Engineer: The target is a UDP-glycosyltransferases domain-containing protein from Pentapetalae, possibly just one domain of it.

Target sequence: MADREEQNHQHIVMLPFMAQGHLIPFLALANQIHRRFGFTITIATTPLNLHHLAAVVAKNPTPSSGIHLFELPLNTSDHGLPPNAENTESLPLNLVVNLFHSSTSLEPPFRALIQNITADQNGRPPLCIISDVFMGWANAVAESFGTVNVTFTTGGAYGTAAYVSLWQHLPHRRRTTDLCKPSINNNLL

Starting minibinder: MSSDDEEIILTFSGKKPRLKFVLDLFVYIAKEDGFDPKEKNDKYTAKIHFKDGKASLFFSAKQ

The two are predicted to dock like this:
Amino acid sequence: MADREEQNHQHIVMLPFMAQGHLIPFLALANQIHRRFGFTITIATTPLNLHHLAAVVAKNPTPSSGIHLFELPLNTSDHGLPPNAENTESLPLNLVVNLFHSSTSLEPPFRALIQNITADQNGRPPLCIISDVFMGWANAVAESFGTVNVTFTTGGAYGTAAYVSLWQHLPHRRRTTDLCKPSINNNLL
Amino acid sequence: MSSDDEEIILTFSGKKPRLKFVLDLFVYIAKEDGFDPKEKNDKYTAKIHFKDGKASLFFSAKQ
């Protein structure tokens, strides 16, 4: 039977920067995409930041079975960082530069993740990569796999919290008629 | 960081037709959430900006 259930195998991979003001908006966006389209979302970050995200997911047991967390190893001692210094909140300014530089060590395991997803989808890459603006190498990864990079730029922590709250709690303001989800046969506007 | 405007920017890079589809997904999400640039809204400003072959979807909270 040539037309067994065609599953939309859309998979989005997210790469937030190692700061809580970036991690939380990425998770909020992932939830919004998953709820609307049922896409698989993988959020890739370092071990301690992954633990923080996992705790947030556990406290909100909404149907998020399609949101996966993937660990990108970070060895802080290789980068002149204190133990458990995987985010900006606990670092003096001069060591924040070291954390920023350490992100380049995440590229090889990130490429392996994209390769594995691509192989699991019979050579089709993820629909897109949604990367933090501070993860500047991610665009080159997306390009080398022939996919789209979506740079997600978050404002200051104050405004980021306001936007995340709006996305999570914004009331619907229009009648629910006539909204059409995009299809593979795109309609550009 | 200024206390004036806070913003979210999504910048899309890639090739058609995938680029167009991905952009349309995010425009759909924005519209469904009430971030329609064609509707008056006292909570946000929403814009689509095109520069150097890239598309940006821009949201700013109103103060």

Analyst: Every structure and binding outcome here is a model prediction, not an experimental finding.

Engineer: Before I put D24T with L25F on the order sheet, does the pair hurt binding?

Analyst: Yes, predicted binding suffers, so the starting design remains the parent. Binder Phe25 meets the same target residues as leucine did, Phe37 and Phe39, and Thr24 only grazes target Leu188 and Leu189. The binder shifts, its Phe26 losing target Leu29 and its Ile29 losing target Arg36. The bulkier ring may displace the helix, though either substitution could be responsible.

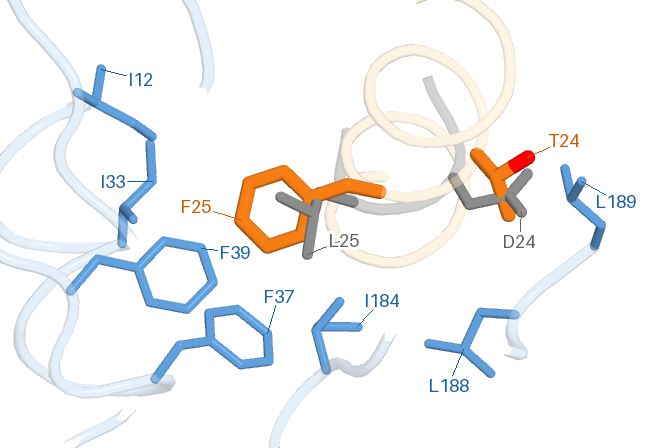
L25F and D24T near target Phe37, Phe39, Leu188 and Leu189, with old side chains gray, new ones orange and target residues blue. Only one of the repeated predictions is pictured each time, with dashes for its possible hydrogen bonds; some don't hold up in repeat predictions, and the text doesn't count them.

Engineer: Assess whether V22F with K40Q damages binding.

Analyst: It does, severely: the prediction yields no reliable bound structure. In the parent, the binder's helical Val22 nestles against target Leu127, Cys128 and Val148, while Lys40 sits in a loop without lasting target contact. I suspect phenylalanine is too large for that spot, but the pair doesn't isolate it.

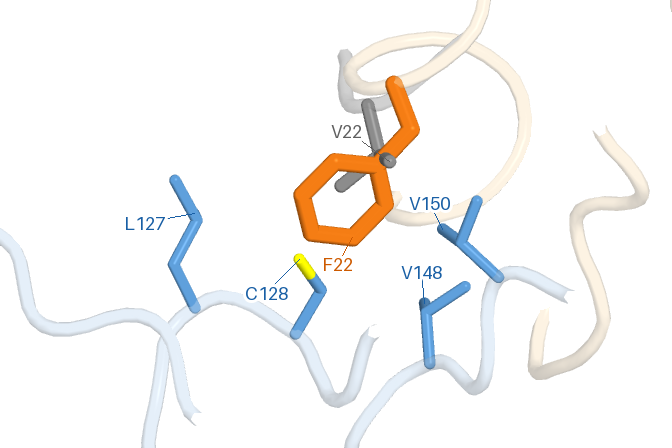
V22F beside target Leu127, Cys128, Val148 and Val150.

Engineer: In your opinion, does I9V push affinity up or down?

Analyst: Neither direction, the model suggests, so the parent stays. Binder position 9 lies in a strand and hydrogen-bonds to target Thr153 backbone to backbone, which valine does as well as isoleucine. The binder moves and picks up contacts elsewhere, including a salt bridge from its Asp33 to target Arg173, without net benefit.

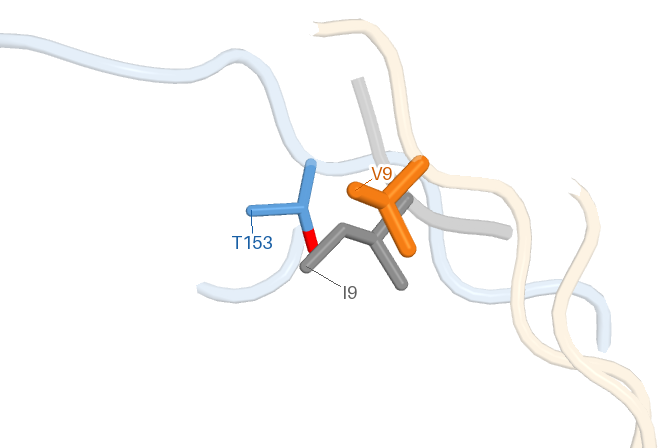
I9V beside target Thr153.

Engineer: Any binding penalty from L10F?

Analyst: None; it's a predicted bonus, and this variant becomes the parent. Leu10, on the binder's strand, rests against target Val150 and Phe152. Phenylalanine keeps both and also reaches target Leu29, so it probably fills this hydrophobic space more completely. As the binder resettles, its Phe26 trades target Ile33 for Val150, and its Glu6 leaves target Tyr158.

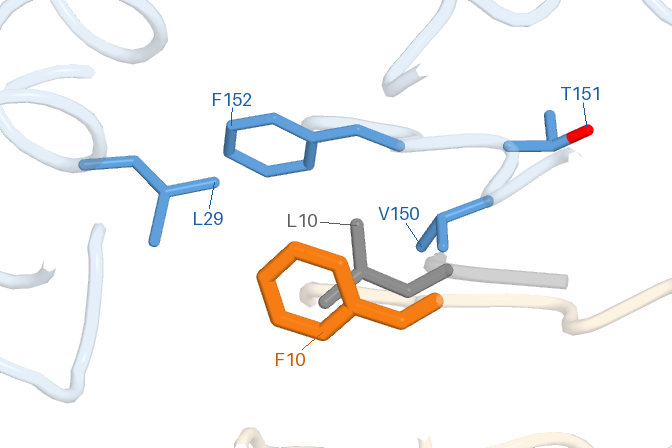
L10F among target Leu29, Val150 and Phe152.

Engineer: Would ordering E7T with D33N cost me any binding?

Analyst: No, the pair is predicted to help, and both carry forward. Binder Thr7 keeps glutamate's backbone hydrogen bond to target Gly155. On the binder's helix, Asp33 had a salt bridge to target Arg36; Asn33 instead hydrogen-bonds to target Gln32 and lies against Trp167. Binder Ile29 also gains target Ile33 and Trp167. A neutral amide may suit those hydrophobic surroundings, and threonine favors strands, so either could contribute.

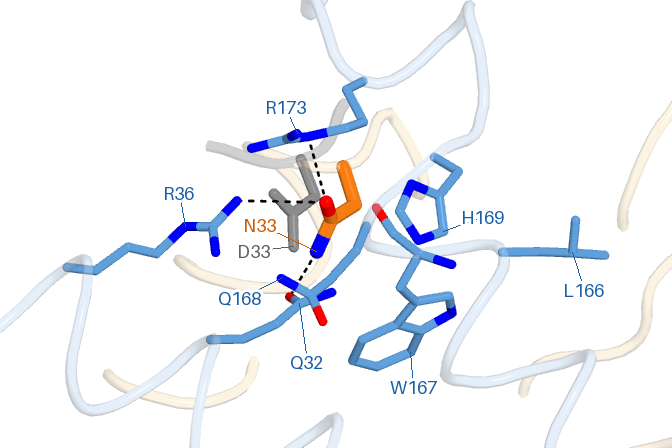
D33N near target Gln32, Arg36 and Trp167.

Engineer: Assess whether F10L with R18N weakens binding.

Analyst: It does, drastically, with no credible complex predicted. The parent's Phe10 now touches target Leu29, Val150, Phe152 and Trp167. Its helical Arg18 hydrogen-bonds to the backbone of target Pro126 and Leu127 and lies along Thr147 and Val148. Since the starting design docks with Leu10, shortening Arg18 is the likelier cause.

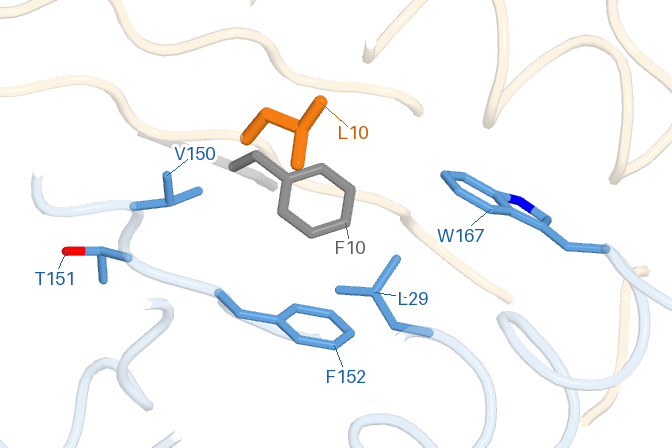
F10L laid onto the parent's pose, near target Leu29, Val150, Phe152 and Trp167.

Engineer: I'd welcome your view on which way I9E with E32Q moves affinity.

Analyst: Neither way, in the prediction, and the parent stands. Binder Glu9 retains the backbone bond to target Thr153, again suggesting that the main chain matters most there. On the binder's helix, Gln32 leans against target Arg36, which glutamate only brushed. A salt bridge also appears between binder Glu39 and target Arg174, with no overall gain.

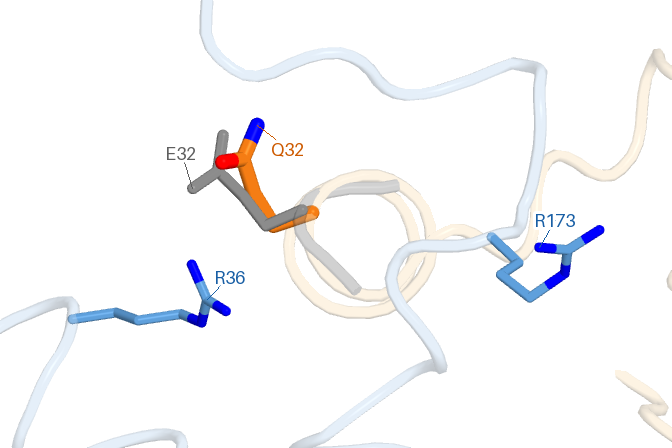
E32Q near target Arg36 and Arg173.

Engineer: Any penalty from R18K?

Analyst: Yes, a large predicted penalty. Binder Lys18 keeps only target Val148, giving up the hydrogen bonds to Pro126 and Leu127 and the packing against Leu127 and Thr147. The binder shifts, its Ile8 losing target Tyr163 and its Ile29 losing Trp167. Positive charge is evidently not enough: arginine's longer reach and branched, hydrogen-donating tip probably secure that stretch of target backbone.

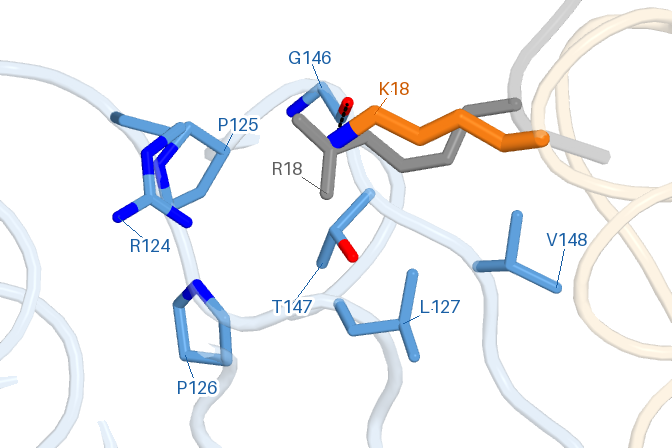
R18K near target Pro126, Leu127, Thr147 and Val148.

Engineer: Before G34A goes on the order sheet, does it hurt binding?

Analyst: Yes, modelled binding falls, so we keep glycine. Gly34, in a binder loop, skims target His172 and Arg173, whereas alanine makes no persistent contact. The binder repositions and loses the backbone bond from its Thr7 to target Gly155, along with packing on target Tyr163 and Trp167. Glycine may allow a turn that alanine strains.

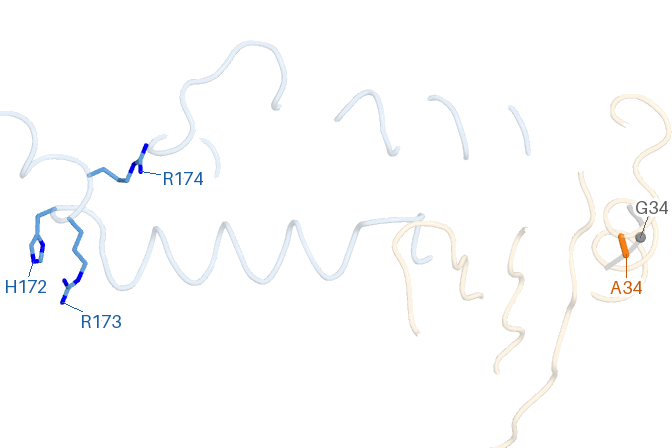
G34A near target His172, Arg173 and Arg174.

Engineer: Assess whether I29V damages binding.

Analyst: It doesn't; predicted binding is stable, and the parent is unchanged. The binder's helical Ile29 sits against target Ile33, Phe37 and Trp167. The shorter valine makes only glancing contact with target Gln32, Arg36, Phe37 and Trp167. The contacts don't explain why that looser fit costs so little.

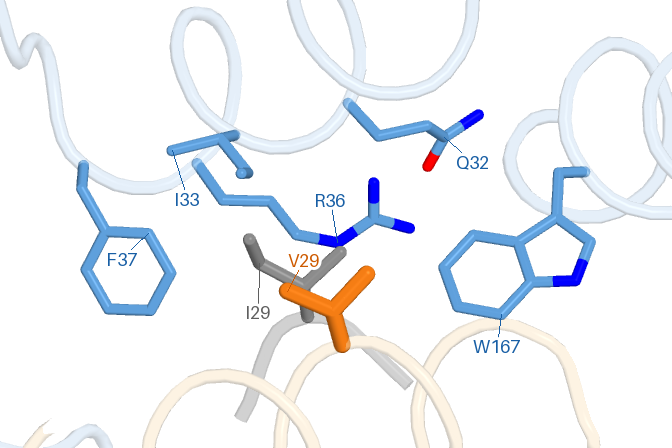
I29V among target Gln32, Ile33, Arg36, Phe37 and Trp167.

Engineer: Do you expect T11L with F35E to push affinity up or down?

Analyst: Far down; the model can't place this variant with any confidence. The parent's Thr11 pairs its backbone with target Thr151, and its loop residue Phe35 covers target Trp167 and Leu170. Putting a charge against that hydrophobic patch is plausibly costly, and leucine favors strands less than threonine does. Their effects can't be separated.

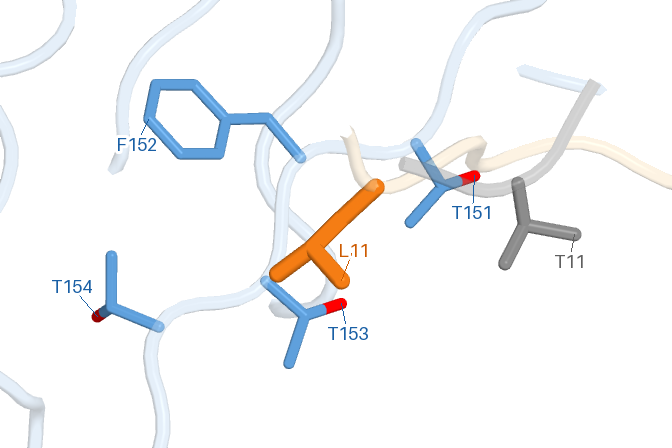
T11L laid onto the parent's pose, near target Thr151, Phe152 and Thr153.

Engineer: Any binding penalty from F21Q with F26Y?

Analyst: Yes, a heavy one, with no dependable docking predicted. On the parent's helix, Phe21 covers target Leu127, and Phe26 fits among target Leu29, Ile130 and Val150. Both substitutions bring polar groups to nonpolar surfaces. Glutamine gives up a ring, and tyrosine may bury a hydroxyl without a partner; either could be to blame.

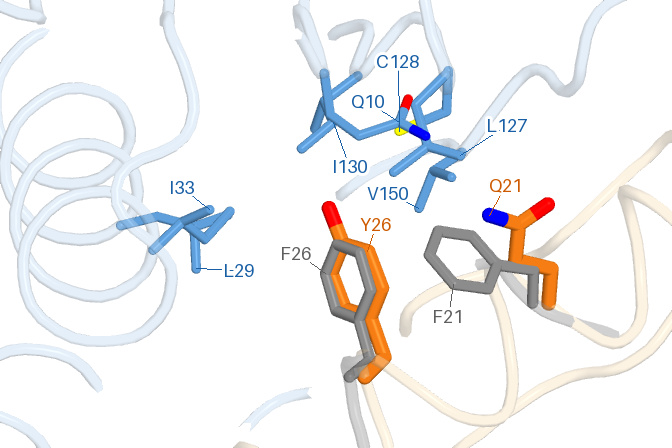
F26Y and F21Q near target Leu29, Leu127, Ile130 and Val150.

Engineer: If I order R18N alone, does it hurt binding?

Analyst: Yes, badly: again no trustworthy complex is predicted. This substitution is therefore enough to account for its earlier result alongside F10L. Asparagine can donate hydrogen bonds, but it is probably too short to reach the backbone of target Pro126 and Leu127 or to lie along Thr147 and Val148 as binder Arg18 does.

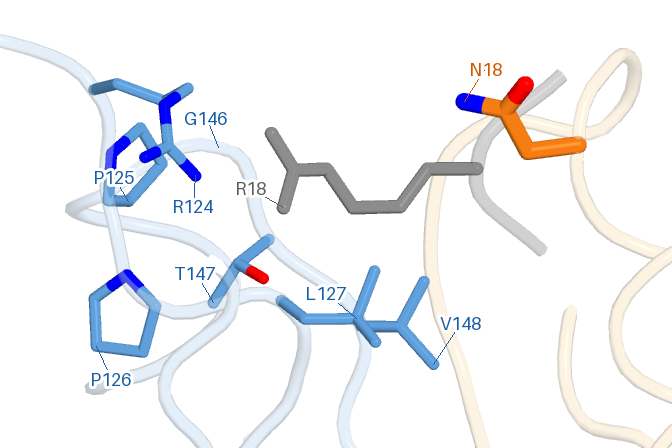
R18N laid onto the parent's pose, near target Pro126, Leu127, Thr147 and Val148.

Engineer: Assess whether I29L with K40R harms binding.

Analyst: It doesn't; computed binding holds level, and neither is adopted. Despite a shift in pose, binder Leu29 keeps isoleucine's contacts with target Ile33, Phe37 and Trp167 and adds Arg36. Binder Arg40, like lysine, has no regular target partner. Taken with I29V, this suggests position 29 accepts several aliphatic shapes.

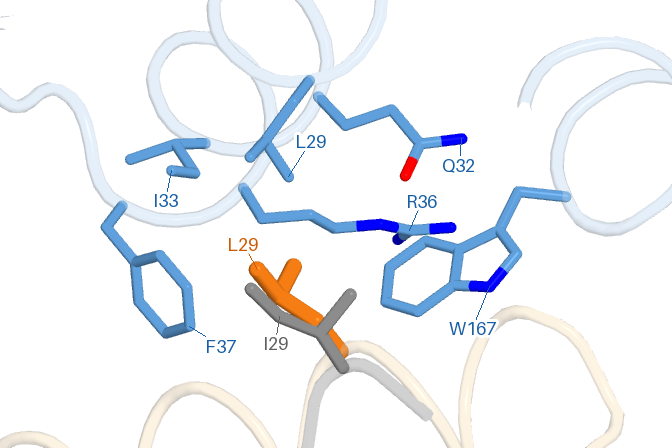
I29L among target Ile33, Arg36, Phe37 and Trp167.

Engineer: What's your opinion of E6L with G34M: affinity up or down?

Analyst: Down, by the prediction, so the parent stays. On the binder's strand, Leu6 settles against target Gly159 and Ala162, where glutamate made only light contact. But binder Met34 loses glycine's touch on target His172 and Arg173. The pose changes, with binder Asn33 losing its hydrogen bond to target Gln32 and binder Ile29 leaving target Ile33. This echoes G34A and points toward the glycine, though Leu6 may contribute.

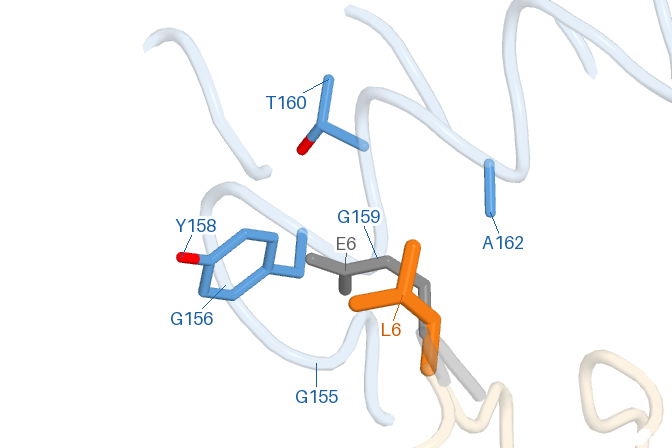
E6L near target Gly155, Gly156, Gly159 and Ala162.

Engineer: Any penalty from I9T with T11I?

Analyst: None; it's a predicted gain, and both are kept. Binder Thr9 and Ile11 preserve the backbone bonds to target Thr153 and Thr151, respectively, and binder Ile8 newly reaches target Trp167. Both new residues are beta-branched and suit a strand, but so were the old ones. The swap may subtly improve how the strand sits, though the contacts don't show which substitution matters.

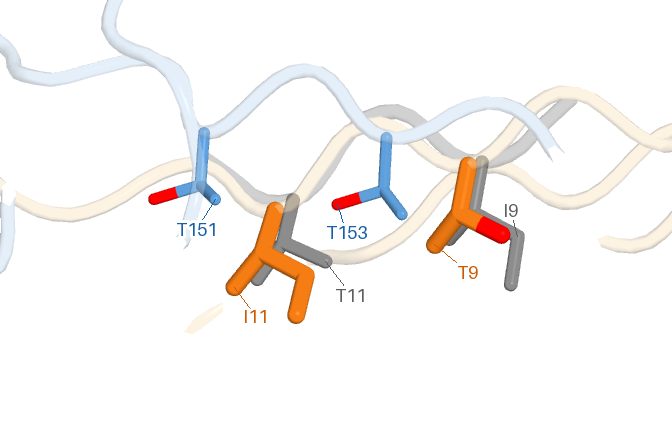
I9T and T11I beside target Thr151 and Thr153.

Engineer: Which design comes out best overall?

Analyst: That last variant, carrying E7T, I9T, L10F, T11I and D33N. Its modelled interface is confident, and it is predicted to bind far better than the start.

Final sequence: MSSDDETITFIFSGKKPRLKFVLDLFVYIAKENGFDPKEKNDKYTAKIHFKDGKASLFFSAKQ

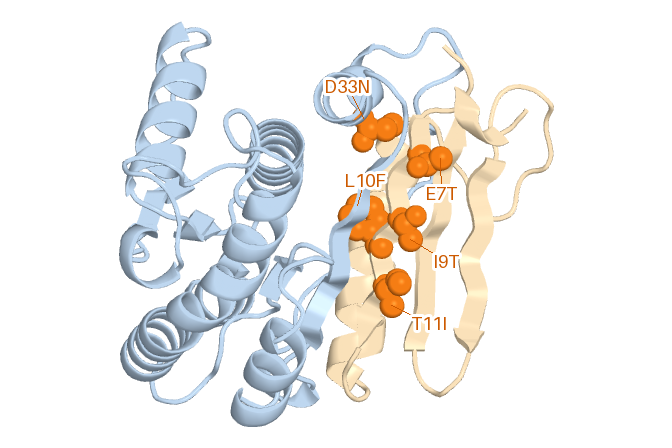
The whole final complex, with the target pale blue, the binder pale orange and side chains that differ from the start as orange spheres.

Engineer: So what does this target want from a binder?

Analyst: The predictions favor a strand that pairs with the target's own, with binder positions 7, 9, 11 and 13 bonding through their backbones to target Gly155, Thr153, Thr151 and Asn149. Position 9 tolerates varied side chains, and the best design has beta-branched ones at 7, 9 and 11. The intervening binder residues Ile8, Phe10 and Phe12 supply hydrophobic packing, with phenylalanine preferred over leucine at 10.

On the binder's helix, the predictions favor arginine at 18, reaching the backbone of target Pro126 and Leu127. Nonpolar Phe21, Val22, Leu25 and Phe26 cover the surface around target Leu127, Val148, Ile130 and Phe37, while position 29 accepts isoleucine, leucine or valine. Near target Trp167, the favored arrangement is a neutral Asn33 followed by Gly34 and an aromatic Phe35.

They argue against lysine or asparagine at binder position 18 and against replacing Gly34. Less certainly, because those substitutions come in pairs, they discourage bulkier residues at 22 and 25 and polar or charged groups at 21, 26 and 35.